# Shaping a minibinder against an ABM domain protein

The target was an ABM domain-containing protein from Chloroflexota, possibly one domain of a longer chain.

Target sequence: MYGTVAHFRVKPGHRDDLNTLIQEWNTERRPKIQGAVSGYLVNLDSDPQAMIMVGIFENKEVYQANADDPEQDAWFQRLMGHLEAEPEWHDGEFIAT

Starting binder, 85 residues: LRIDRARFEELLKKVPGQVRVLFQSIAERMDDFNRGEGAGLSREERRRRLKEEIRERMRRFRENVDDANRPETQELFAIAERALQ

The two are predicted to dock like this:
């Protein structure tokens, strides 16, 4: 499995908008992506603006194909409207332990 | 701090959103500096700190993001590095 763990800060008061947008991804985008495994959002207890997003795909090729998809790009631009700055991405292999 | 805009804008159309957002943000920071925006420090010191900030952001992106390896992204890095000279 391959994907990303992304750290970001949401604009003050936009936390619920972010939660909704991730739910839309899981209900509307993910079923259309062959090889998308899971999407998670972590609302961090320590800071109401701090969040972690996790996206897991079957392999790197599926991850890359999704990055090139115009629908994913449109969804991502909506995400960026709620963030204070670009996310810190950590791409890599996901290993079950 | 000046970016070659023609090629830069052409490349931004060809890269994933994750890459595009990074470089748009970098360009915006440079534009803000060129307009004299900022507070507290001398212009020379603000320039030095901005260059270091941008280099560190690019370094972290290269280390952590798969799409940093794409040829179009590598060219965007080169354009930004030239602007920092």
């Amino acid at each position: 499995m391959y994907g990303t763990v992304a750290h970001f800060r949401v604009k003050p008061g936009h936390r619920d908008d972010l939660n909704t947008l991730i739910q839309e991804w899981n209900t509307e985008r993910r079923p259309k992506i062959q090889g998308a495994v899971s999407g998670y959002l972590v609302n961090l207890d320590s800071d109401p603006q701090a969040m972690i997003m996790v996206g897991i795909f079957e392999n790197k090729e599926v991850y890359q194909a999704n990055a090139d998809d115009p629908e994913q790009d449109a969804w991502f631009q909506r995400l960026m409207g709620h963030l204070e700055a670009e996310p810190e991405w950590h791409d890599g292999e996901f290993i079950a332990t | 701090l000046r970016i070659d805009r023609a090629r830069f804008e052409e490349l931004l159309k060809k890269v994933p959103g994750q890459v595009r957002v990074l470089f748009q943000s970098i360009a915006e920071r440079m534009d803000d500096f060129n307009r004299g925006e900022g507070a507290g420090l001398s212009r020379e010191e603000r320039r030095r700190r901005l260059k270091e900030e941008i280099r560190e952001r690019m370094r972290r992106f290269r280390e952590n993001v798969d799409d940093a390896n794409r040829p179009e992204t590598q060219e965007l890095f080169a354009i930004a590095e030239r602007a920092l000279q």

The target's site combined a helical face, including Tyr63, Gln64, Ala67, Phe76 and Met80, with loop residue Glu86 and a strand running from Glu88 to Asp91. All structures and binding effects were calculated, and only experiments could confirm them. Substitutions always refer to the binder, and the partners they contacted belong to the target.

## The aromatic patch and the strand

The first candidate, Q18Y, replaced a helix 2 glutamine that rested on the target's Trp89. It came out far behind the starting design in the prediction. No reliable binding pose emerged, perhaps because a rigid ring could not fit here.

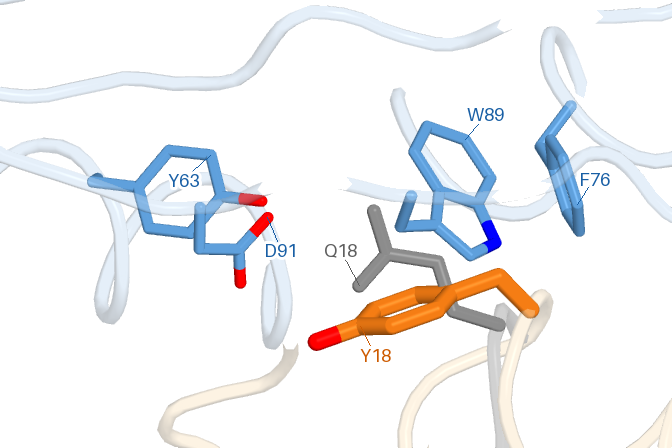
Q18Y overlaid on the earlier pose near Tyr63, Phe76 and Trp89, with the old side chain gray, the new one orange and target residues blue. These views use one predicted model apiece and draw its polar contacts as dashes; some don't hold up in repeat predictions, and the text doesn't count them.

D66S changed a loop aspartate that contacted the target's Tyr2, Lys60, Gln64 and Asp91, forming a salt bridge with Lys60. The modelled interface improved, and this became the working design. Ser66 lost the bridge but added a side-chain hydrogen bond to Asp91, while the binder's Asp67 bonded to Gln64. Placing a hydroxyl beside Asp91 probably relieved repulsion between acids.

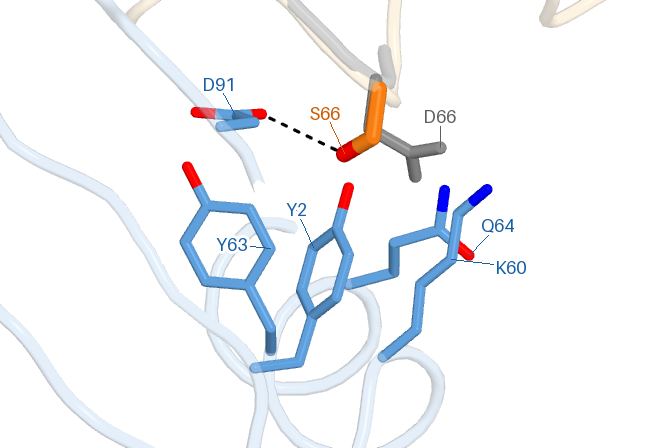
D66S beside the target's Tyr2, Lys60, Gln64 and Asp91.

Next came Q18R, R60H and V65S together. Gln18 and loop residue Val65 had lain against Trp89, while Arg60, on helix 3, only grazed Glu88. The set was predicted to be advantageous and was carried forward. Arg18 packed against Tyr63, Phe76 and Trp89, hydrogen-bonded to Tyr63 and formed a salt bridge with Asp91. His60 met Glu88 and His90 and bonded to the Trp89 backbone, whereas Ser65 made little contact. Arginine's reach and flat, charged tip plausibly suited the aromatic patch, although no substitution could be credited alone.

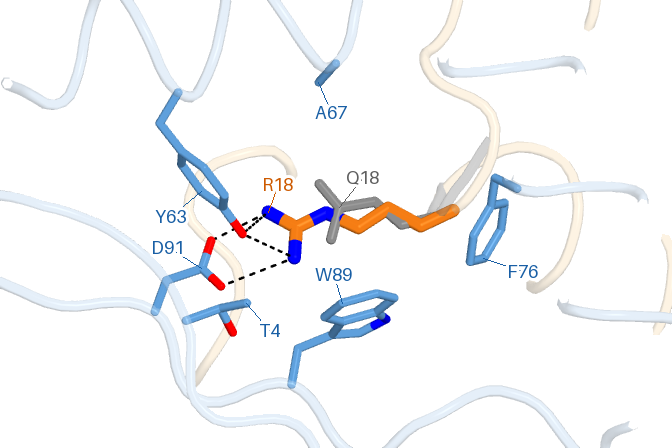
Q18R among the target's Tyr63, Phe76, Trp89 and Asp91.

R18N, R57F and S65W altered that arginine, a helix 3 salt bridge to Glu86, and a serine skimming Trp89 and Asp91. The modelled interface deteriorated sharply. With no dependable pose, lost charge pairs and added bulk both remained possible causes.

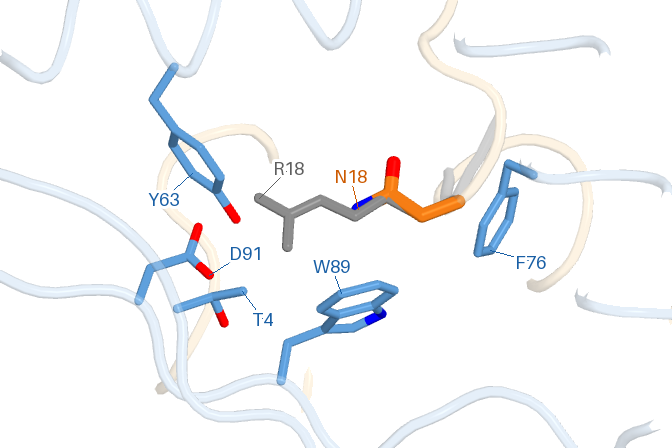
R18N superimposed on the earlier pose, with the target's Tyr63, Phe76, Trp89 and Asp91.

## The helical face and the binder's loop

V21L enlarged a helix 2 valine nestled against the target's Phe76 and Met80. This candidate came out behind in the prediction. Leu21 touched Met80 and Glu86 but left Phe76, and the binder's Asn64 lost His90, suggesting that the longer side chain shifted the fit.

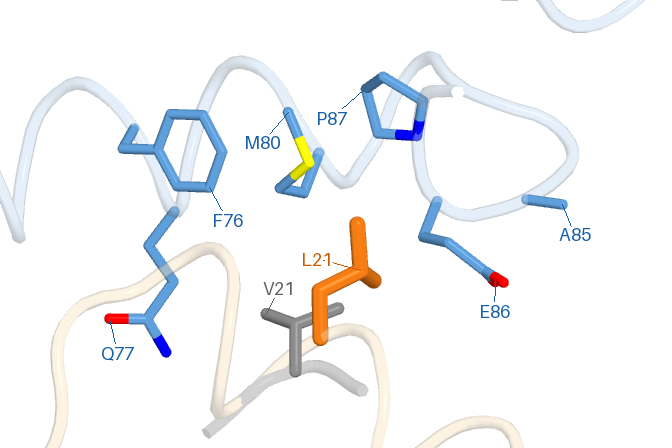
V21L near the target's Phe76, Met80 and Glu86.

R70N replaced a loop arginine that paired with the target's Asp68 and bonded to the Gln64 backbone. It was predicted to be damaging. Asn70 held no lasting contact, presumably lacking both the reach and the charge.

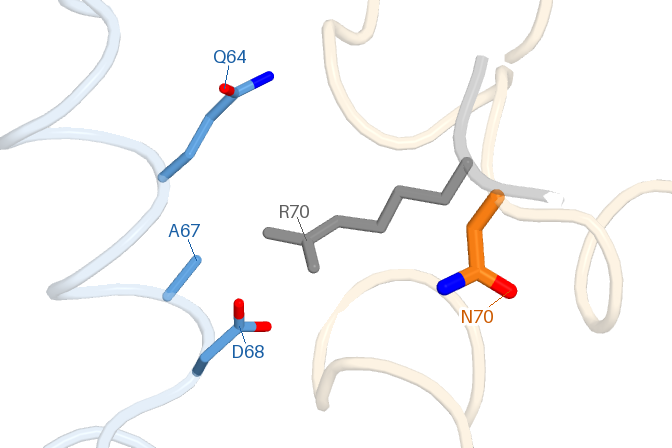
R70N facing the target's Gln64, Ala67 and Asp68.

In S66K, lysine replaced the serine hydrogen-bonded to Asp91. The candidate fell far behind in the prediction. Lys66 kept the backbone bond but lost the side-chain one and lay against the target's Lys60 and Gln64, where neighbouring positive charges may have clashed.

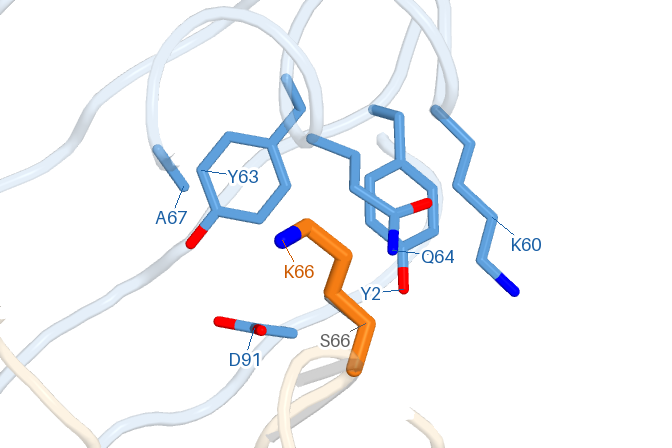
S66K beside the target's Lys60, Gln64 and Asp91.

## The aromatic patch and the strand's edge

R18I exchanged the arginine spanning Tyr63, Phe76, Trp89 and Asp91 for a branched hydrocarbon. Alone, it was predicted to be severely damaging. No convincing pose was found, suggesting that the patch needed reach and polar bonding as well as nonpolar contact.

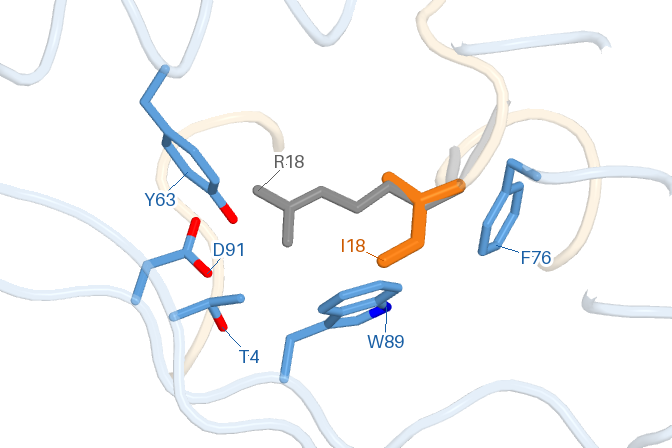
R18I placed on the earlier pose among the target's Tyr63, Phe76, Trp89 and Asp91.

V21A, R57V and F61Y changed the valine on Phe76 and Met80, the arginine paired with Glu86, and a helix 3 phenylalanine on Trp89. The combination was predicted to be tolerated, with essentially no change, and the working design stayed. Ala21 and Tyr61 preserved their predecessors' contacts. Val57 lost the salt bridge, but the binder's Ser25 and Arg29 engaged Glu86, possibly compensating.

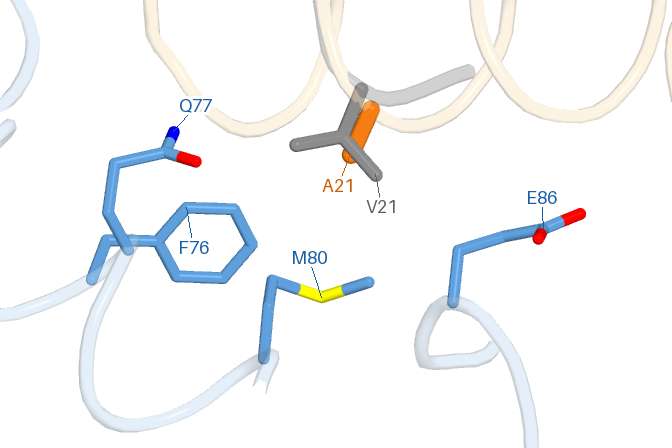
V21A near the target's Phe76, Met80 and Glu86.

Another candidate combined S25Q, N64P and D67N. The binder's Ser25 had brushed Glu86, and its Asp67 had brushed Gln64 and Ala67; its Asn64 packed against His90 and shared a backbone hydrogen bond with Asp91. The modelled interface deteriorated greatly. Gln25 and Asn67 remained marginal. Pro64 kept the backbone bond but moved to Trp89, and the binder's His60 lost its hold on Trp89 and His90. Proline may have distorted the end of helix 3, though it was not tested alone.

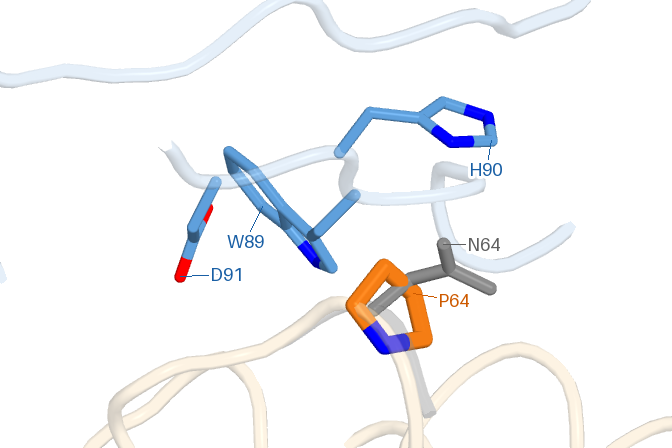
N64P along the target's Trp89, His90 and Asp91.

R18I, V21E and D67S together changed the residues on the aromatic patch, on Phe76 and Met80, and loosely beside Gln64 and Ala67. This candidate came out far behind in the prediction and yielded no trustworthy pose. R18I had done the same alone, so little could be learned about the other two.

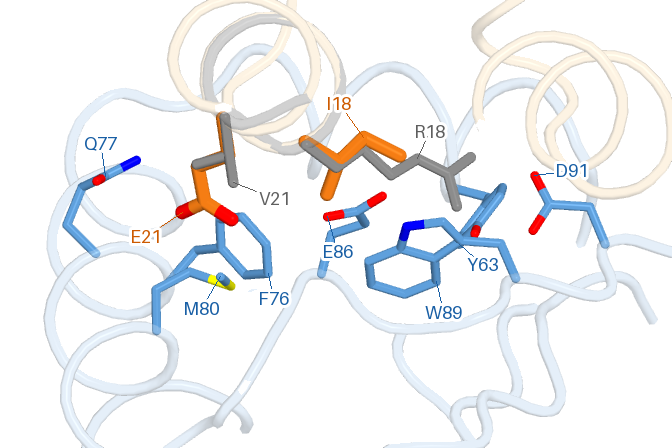
R18I and V21E overlaid on the earlier pose, near the target's Tyr63, Phe76, Met80 and Trp89.

N64D put a charge on the asparagine that met His90 and the Asp91 backbone. The modelled interface deteriorated. Asp64 kept the backbone bond and hydrogen-bonded to His90, but the binder's His60 no longer packed there. An added acid may have been unwelcome on an already acidic strand.

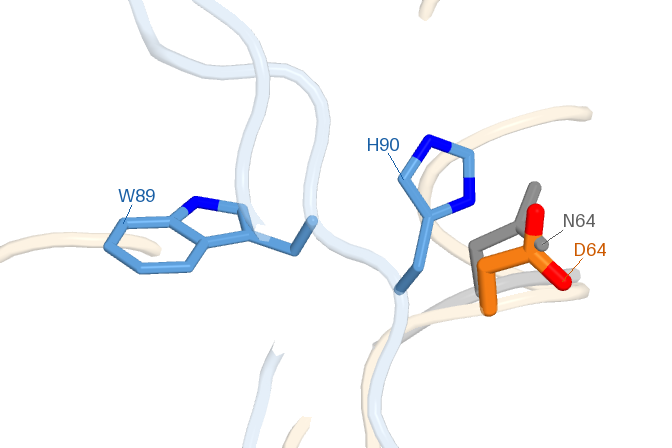
N64D beside the target's Trp89 and His90.

## Between the helical face and Glu86

R18D, L22M and D67E replaced the arginine on the aromatic patch, a helix 2 leucine against Glu86, and the aspartate skimming Gln64 and Ala67. They were predicted to be highly damaging, and no credible pose remained. Reversing the charge near the target's Asp91 was a plausible cause, but was not isolated.

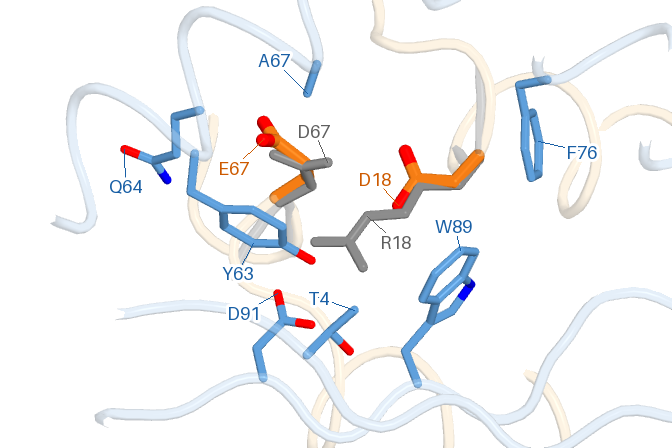
R18D and D67E superimposed on the earlier pose, near the target's Tyr63, Gln64, Trp89 and Asp91.

D67F put a ring in place of that same loop aspartate, with its faint contacts to Gln64 and Ala67. The candidate came out ahead in the prediction and became the working design. Phe67 packed against the target's Tyr63, Gln64 and Ala67, and the binder's Ser66 gained contacts with Tyr2 and Gln64. Covering this surface apparently outweighed losing Arg18's salt bridge and Arg70's bond to the Gln64 backbone.

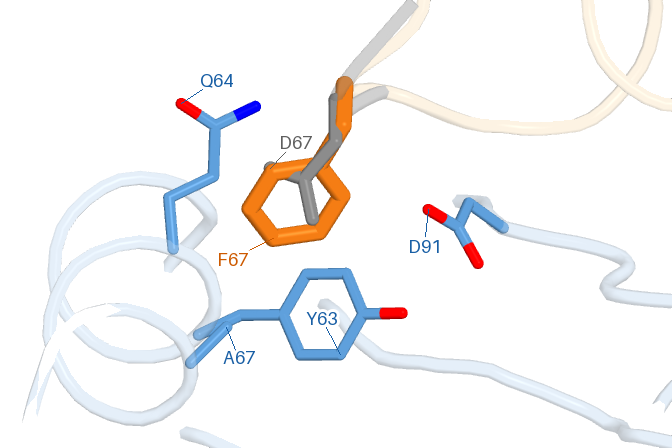
D67F against the target's Tyr63, Gln64 and Ala67.

L22A, R57M and S65G changed the leucine and arginine that met Glu86 and a serine grazing Asp91. The modelled interface deteriorated markedly. Ala22 and Gly65 made no stable contacts, Met57 scarcely reached Glu86, and the binder's His60 and Phe61 lost packing on the strand. Weakening both Glu86 contacts may have loosened this side, although glycine's flexibility could also have contributed.

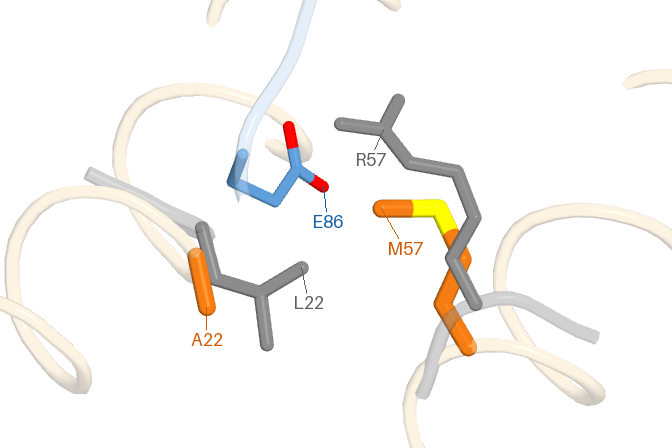
L22A and R57M around the target's Glu86.

S66H replaced the serine that touched Tyr2 and hydrogen-bonded to Gln64 and Asp91. It came out behind in the prediction. His66 still bonded to Gln64 but lost Tyr2 and the side-chain bond to Asp91, leaning on the target's Lys60 instead. Like lysine, it seemed to fit this space less well than a small hydroxyl.

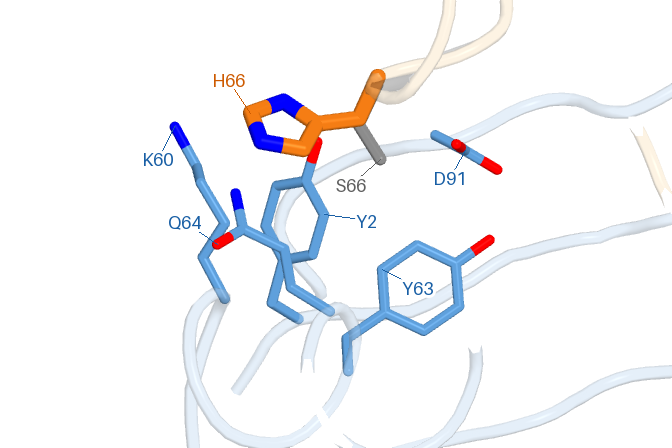
S66H among the target's Tyr2, Lys60, Gln64 and Asp91.

## What the target asked of a binder

The best design carried Q18R, R60H, V65S, D66S and D67F. It came out far ahead of the start in the prediction, with a confidently modelled interface.

Final sequence: LRIDRARFEELLKKVPGRVRVLFQSIAERMDDFNRGEGAGLSREERRRRLKEEIRERMRHFRENSSFANRPETQELFAIAERALQ

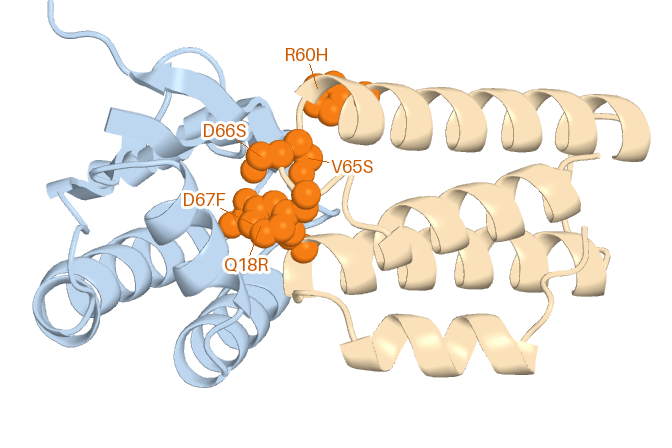
The final complex, with the target pale blue, the binder pale orange and the substituted side chains as orange spheres.

The predictions favored a long, polar arginine at binder position 18 against the target's Tyr63, Phe76 and Trp89, and a small nonpolar residue at 21 against Phe76 and Met80. In the binder's loop, they favored serine at 66 beside Asp91, phenylalanine at 67 over the helical face, and arginine at 70 for Asp68. Along the strand, the preferred design used His60, an aromatic ring at 61 and neutral Asn64. The target's Glu86 was met by Leu22 and Arg57, though other binder residues appeared able to stand in for that arginine.

The predictions argued against tyrosine or isoleucine at binder position 18, leucine at 21, aspartate at 64, charged or bulky residues at 66, and asparagine at 70.